Mutating a minibinder against a Streptomyces TOBE domain-containing protein

The starting design is an 81-residue minibinder with two helices and two strands, modelled against a TOBE domain-containing protein from Streptomyces.

Target sequence: MYVTHDQAEVMSLSDRIAVFMHGRLQQVGTPTEIYETPATPEVAGFIGRCNLLEGRVDSTEGETVQVELAKTGQRLRVAGVCSAGSSATVGLRSERITLTDRADAPHDGAVNVLRARIEQCSYTGARFEYELSVGGLRVHAESPVRHTDGEINLIIRPDDCLLFPAQV

Starting binder sequence: SSEELERENRELLRLIRELARLAERYGEADPSFGFEPREDEDGEYYPALLVLRKDNSRYPRETREALRRIRRAIERIERRR

The binder's second strand pairs with a target strand, through backbone hydrogen bonds from Ala48, Leu50 and Leu52 to target Phe20, Ala18 and Arg16, respectively. On the first helix, Leu12, Leu13 and Ile16 cover target Phe20, while Ile74 and Ile77 on the second helix rest against target Leu25. The first strand reaches toward the target's N-terminus. Residues belong to the binder unless assigned to the target.

All structures and outcomes here are computed, not measured: a change in binding reflects how a structure prediction model rates each variant's interface.

1. Glu6Ile + Phe33Trp + Arg58Glu. Glu6, on the first helix, forms a salt bridge with target Arg24; Phe33, on the first strand, lies against target Val10; and loop residue Arg58 has no lasting contact. Predicted binding is reduced, and the starting design stays. Ile6 cannot form the salt bridge, and Trp33 leaves target Val10 and only grazes target Tyr2. Either loss could explain the result.

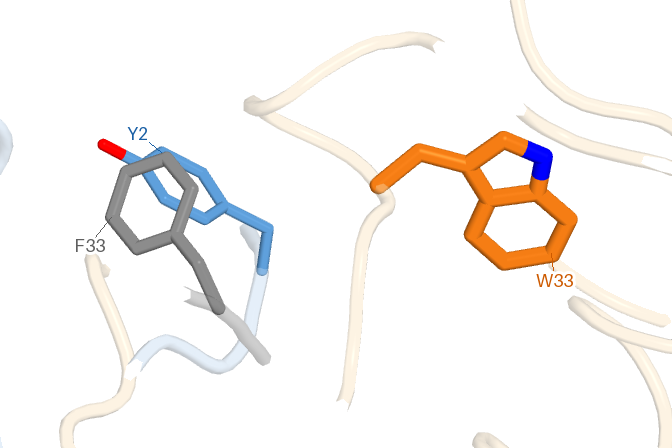
Phe33Trp near target Tyr2, with the old binder overlaid on the new pose; in the close-ups, old side chains are gray, new ones orange and target residues blue. Dashes in these pictures mark polar contacts in a single prediction; only those that persist from model to model count as bonds in the text.

2. Gly34Tyr + Phe35Leu + Arg71Glu + Glu78Leu. On the first strand, Gly34 makes no stable contact and Phe35 meets target Tyr2. On the second helix, Arg71 is unengaged and Glu78 touches target Val28. The modelled interface improves, making this the best design so far. Tyr34 lies against target Val3, Thr4 and Val10, and Leu35 against target Met1. Glu71 forms a salt bridge with target Arg16, while Leu78 gives target Val28 a nonpolar partner. Added packing and complementary charge are plausible causes, though their shares cannot be separated.

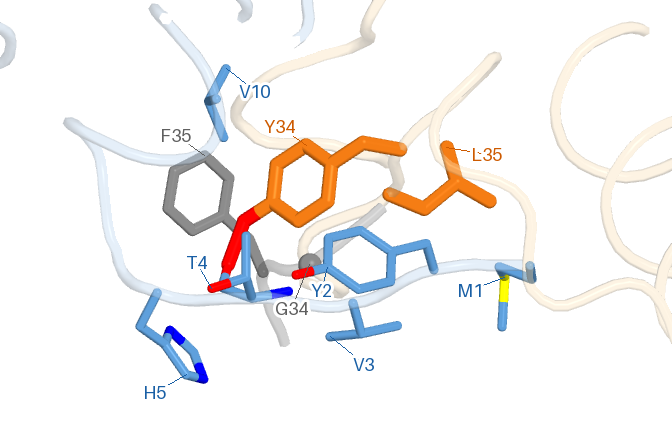
Gly34Tyr + Phe35Leu with target Met1 through His5 and Val10, the old binder overlaid on the new pose.

3. Leu49Lys + Glu71Tyr + Arg81Phe. Leu49, on the second strand, sits among target Val10, Ile17, Val19, Phe46 and Ile47. Glu71 pairs with target Arg16, and the C-terminal Arg81 hydrogen-bonds to the backbone of target Leu25 and Gln26. The modelled interaction gets much weaker, and the candidate is dropped. Lys49 retains only target Ile17 and Phe46, and neither new aromatic residue finds a partner. Placing a charge in a hydrophobic pocket is probably costly, as is losing the polar links.

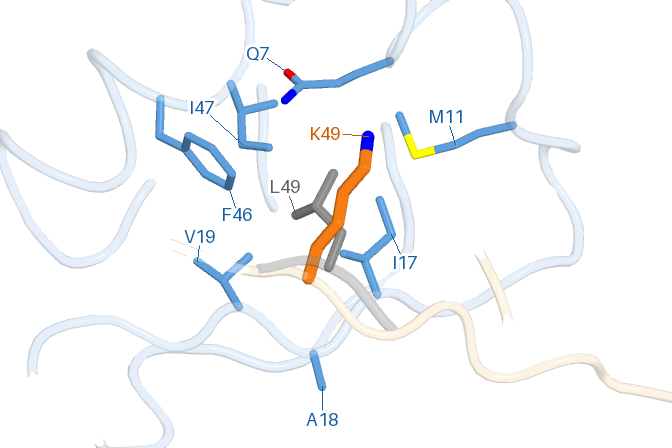
Leu49Lys among target residues including Ile17, Val19, Phe46 and Ile47.

4. Ala20Asn + Arg38Tyr + Leu52Ile + Ile74Val. Ala20, on the first helix, brushes target Met1, and Arg38, on the first strand, brushes target Phe46. Leu52, just past the second strand, bonds through its backbone to target Asp15 and Arg16 and leans on the latter. Ile74 touches target Leu25. The combination is predicted to be harmful and is discarded. Asn20 and Tyr38 make no lasting contact, although Val74 adds target Val28. Ile52 loses the bond to target Asp15, and Tyr34 slips off target Val3 and Thr4, suggesting a poorer fit along both strands.

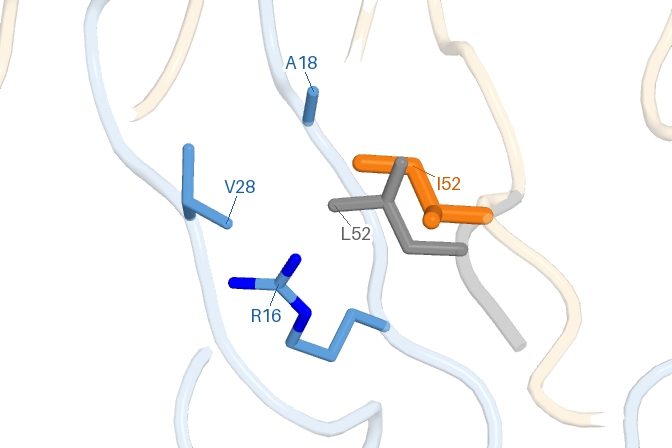
Leu52Ile beside target Arg16, Ala18 and Val28.

5. Glu6Tyr + Leu13Gln + Pro37Val. Glu6 pairs with target Arg24, Leu13 covers target Phe20 and Gly23, and Pro37, on the first strand, meets target Val3. Predicted binding is greatly reduced, so candidate 2 remains the best design so far. The model cannot place this binder reliably, leaving its new contacts unknown. A polar glutamine may suit the ring of target Phe20 poorly, but removing the glutamate or proline could also matter.

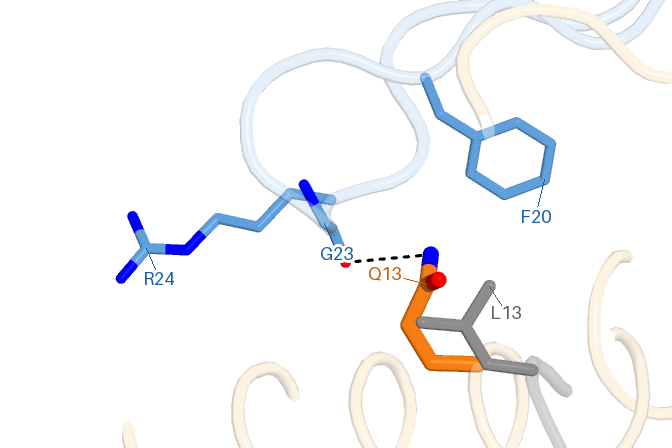
Leu13Gln with target Phe20, Gly23 and Arg24.

6. Pro47Ala + Leu50Val + Val51Gly. All lie on the second strand, where Pro47 touches target Phe20, Leu50 bonds to the backbone of target Ala18, and Val51 touches target Ser14. The modelled interaction gets stronger, and all three mutations are carried forward. Ala47 meets target Met21 and Phe46, Val50 keeps the backbone bond, and Gly51 only skims the target. Tyr34 exchanges target Val10 for target Gln7 and Phe46. Smaller side chains, and freedom from proline's backbone constraint, may let the strand settle more comfortably.

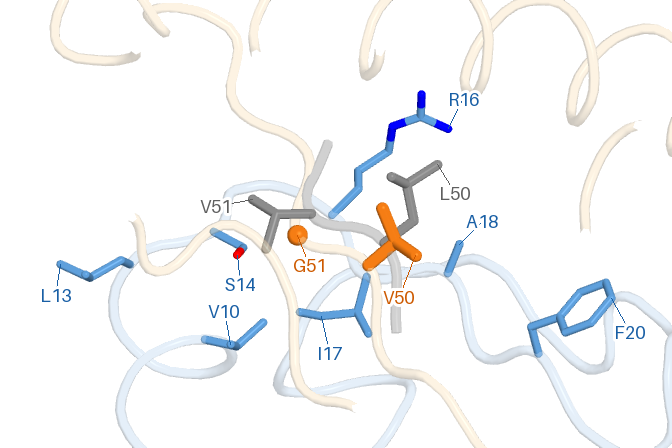
Leu50Val + Val51Gly near target residues including Ser14, Arg16, Ile17 and Ala18.

7. Tyr34Asn + Leu49Val + Leu52Glu. Tyr34 spans target Thr4 through Gln7 and Phe46, Leu49 occupies the pocket around target Ile17, and Leu52 leans on target Arg16. The modelled interface deteriorates sharply, and candidate 6 stays. Asn34 only grazes the target, while the shorter Val49 loses target Gln7, Val19 and Ile47, though it touches target Val10. Glu52 gains a salt bridge with target Arg16, which apparently cannot offset the lost packing.

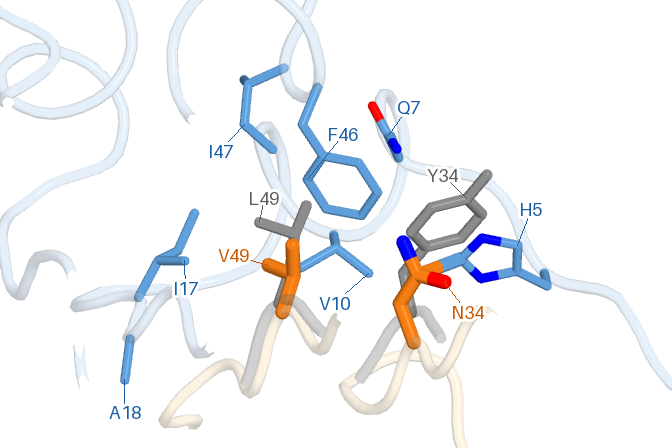
Leu49Val + Tyr34Asn with target residues including His5, Gln7, Ile17 and Phe46.

8. Glu6Tyr + Ile16Val + Leu35Ile. Glu6 pairs with target Arg24, Ile16 rests on target Phe20, and Leu35 lightly touches target Val3 and Thr4. Predicted binding falls steeply, and the mutations are rejected. Tyr6 has no partner, Val16 still reaches target Phe20, and Ile35 remains peripheral. The missing salt bridge is the clearest change and is consistent with candidates 1 and 5, though Glu6 is never mutated alone.

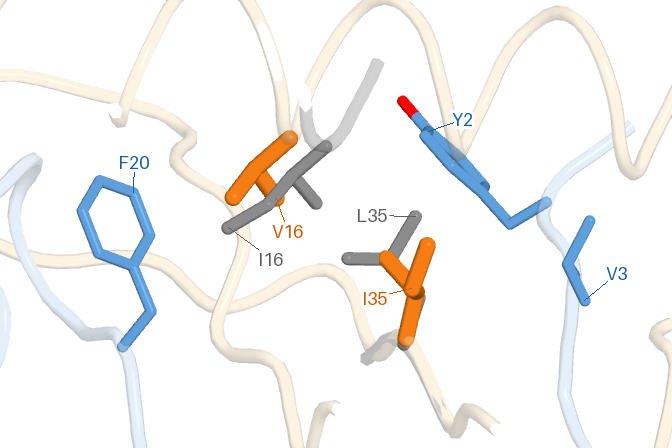
Leu35Ile + Ile16Val with target Tyr2, Val3 and Phe20.

9. Tyr26His + Tyr34Asp + Leu35Phe + Arg58Gly. Tyr26, on the first helix, and Arg58 have no stable target contact. Tyr34 spans target Thr4 through Gln7 and Phe46, and Leu35 brushes target Val3 and Thr4. Predicted binding is essentially unchanged, and candidate 6 is retained. Asp34 keeps only target Thr4 and His5, while Phe35 makes light contact. The ring at position 34 thus appears dispensable here, which shifts suspicion in candidate 7 toward positions 49 and 52.

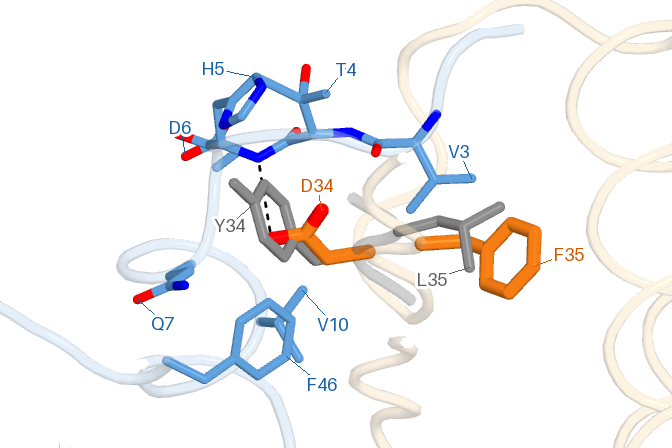
Tyr34Asp + Leu35Phe with target Val3 through Gln7, Val10 and Phe46.

10. Leu12Val + Leu52Gln + Arg81Phe. Leu12 touches both target Phe20 and Leu25, Leu52 leans on target Arg16, and Arg81 bonds to the backbone of target Leu25. This set is predicted to be very harmful and is not kept. Val12 no longer reaches target Leu25, nor does Ile74, and Phe81 cannot supply the hydrogen bond. Gln52 preserves its backbone bonds but loses the packing. Loosening around target Leu25 is a likely contributor.

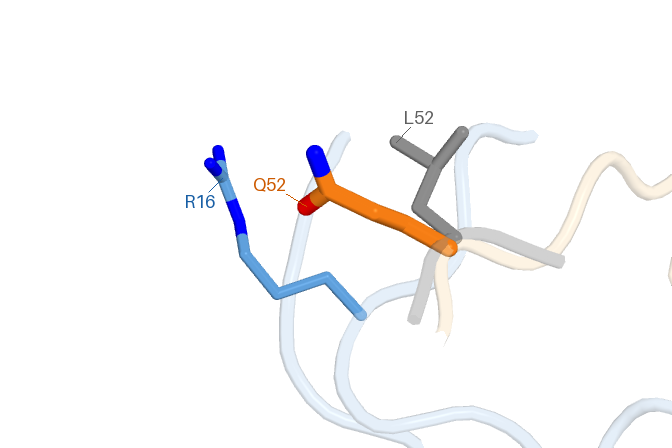
Leu52Gln beside target Arg16.

11. Pro31Gln + Phe33Met + Glu71Met. Pro31, in the loop before the first strand, touches target Glu9 and Leu13, and Phe33 touches target Val3. Glu71 has no lasting contact in this design. The modelled interaction becomes far weaker, leaving candidate 6 in place. Gln31 and Met33 both meet target Met1 and gain backbone bonds near the target's N-terminus, while Met71 stays unengaged. Elsewhere, Ile74 loses target Leu25 and Tyr45 its bond to target His22. The first strand may have shifted at the expense of the remaining interface.

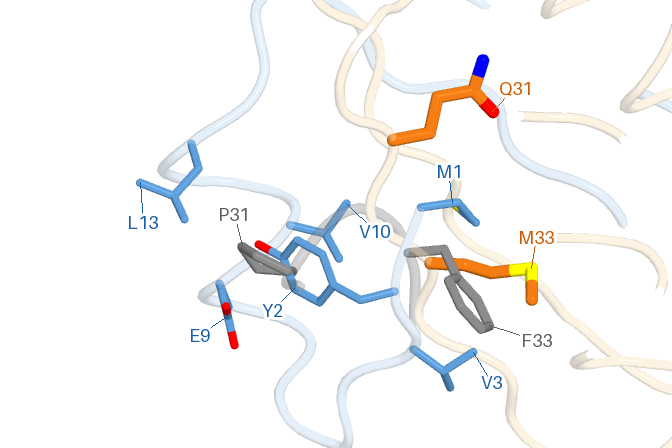
Phe33Met + Pro31Gln with target Met1 through Val3, Glu9, Val10 and Leu13.

12. Glu4Ala + Phe33Ile + Tyr45Val + Gly51Ala. Glu4, on the first helix, is unengaged, and Phe33 touches target Val3. On the second strand, Tyr45 packs against and hydrogen-bonds to target His22, and Gly51 skims the region around target Ser14. Together the mutations are predicted to be harmless, but offer no clear gain and are not adopted. Ile33 keeps target Val3 and adds a backbone bond to target Thr4, Val45 loses target His22, and Ala51 makes only light contact. Gains and losses may cancel.

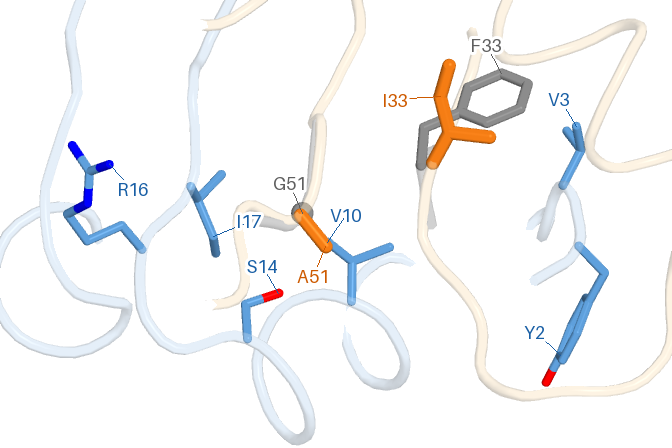
Phe33Ile + Gly51Ala with target Tyr2, Val3, Val10, Ser14, Arg16 and Ile17.

13. Arg17Leu + Ser32Lys + Arg53Pro. Arg17, on the first helix, has no stable contact, and Ser32, on the first strand, grazes target Val10. Loop residue Arg53 lies against target Leu13 and bonds to its backbone. Predicted binding is improved, and this becomes the best design so far. Leu17 meets target Tyr2, as does Ala20. Lys32 hydrogen-bonds to target His5 and packs against target His5, Val10 and Leu13, a role suited to its long hydrocarbon stem and polar tip. These gains seem to outweigh Pro53's lack of contact.

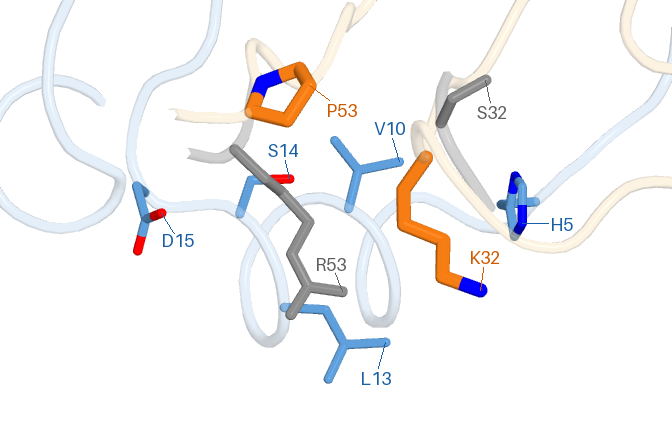
Ser32Lys + Arg53Pro with target His5, Val10 and Leu13 through Asp15.

14. Arg21His + Leu49Phe + Leu78Met. Arg21, on the first helix, touches target Tyr2, Leu49 fills its pocket, and Leu78 touches target Leu25. The modelled interface deteriorates, so candidate 13 stays. Each replacement keeps its partners, and Phe49 adds target Met11. The contacts do not explain the decline, although the larger ring may crowd the pocket.

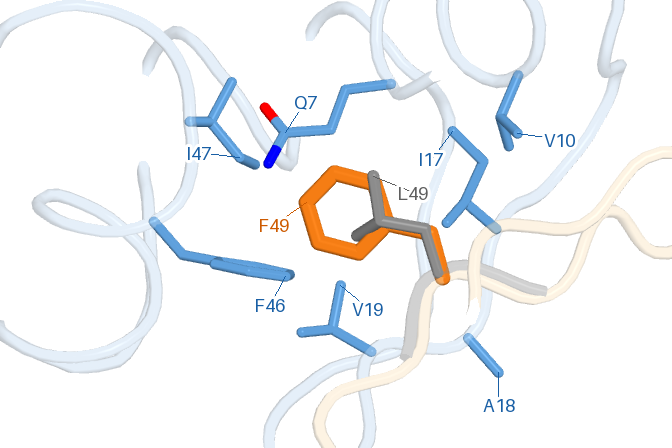
Leu49Phe among target residues including Val10, Ile17, Val19, Phe46 and Ile47.

15. Leu12Val + Lys32Arg + Tyr45Arg + Leu49Tyr. Leu12 spans target Phe20 and Leu25, Lys32 and Tyr45 bond to target His5 and His22, respectively, and Leu49 occupies the pocket. Predicted binding drops substantially, and the candidate is rejected. Val12 again loses target Leu25, neither arginine keeps the hydrogen bond, and Tyr49 loses target Ile17. A bulky, hydroxyl-bearing ring probably fits the pocket poorly, but it cannot be singled out.

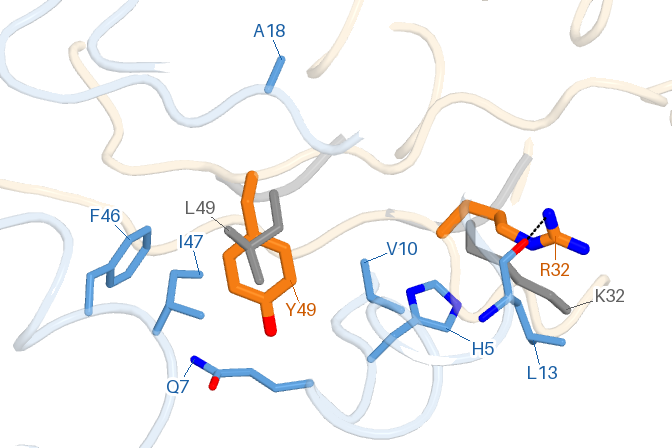
Leu49Tyr + Lys32Arg with target residues including His5, Val10, Leu13, Phe46 and Ile47.

The best design overall is candidate 13, which accumulates the mutations of candidates 2, 6 and 13. Its interface is modelled with confidence, and its predicted binding is much stronger than that of the starting design.

Final binder sequence: SSEELERENRELLRLILELARLAERYGEADPKFYLEPREDEDGEYYAALVGLPKDNSRYPRETREALRRIERAIERILRRR

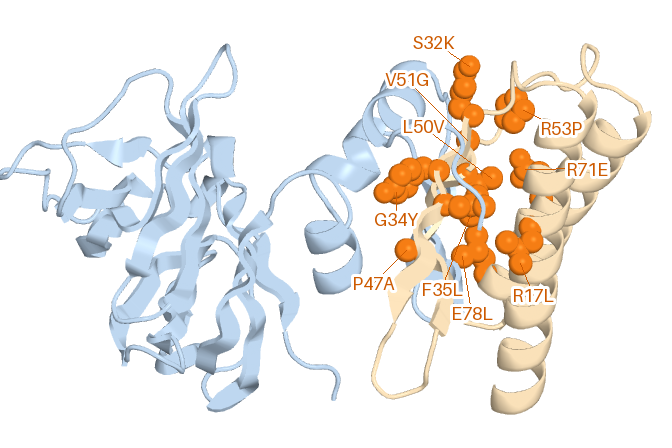
The final complex, with the target pale blue, the binder pale orange and side chains that differ from the start as orange spheres.

Because mutations always come in groups, preferences at single positions remain inferences. The predictions favor a strand that pairs with target Arg16, Ala18 and Phe20, with small residues at positions 47 and 51 and leucine at 52. They favor Leu49 in the pocket formed by target Val10, Ile17, Val19, Phe46 and Ile47, since charged, shorter and aromatic replacements all appear in poorer candidates. Target Phe20 and Leu25 are best covered by aliphatic side chains at positions 12, 13, 16, 74, 77 and 78. Near the target's N-terminus, the favored design has Leu17 against target Tyr2 and Lys32 against target His5, while position 34 tolerates aspartate as well as tyrosine in the setting tried.

At the edges, the predictions favor Glu71 near target Arg16, Arg81 bonding to the backbone of target Leu25, and retention of Glu6, although its salt bridge is not among the final contacts. They disfavor shortening Leu12, putting polar residues at positions 13, 49 or 52, and trading the charged edge residues for hydrophobic ones.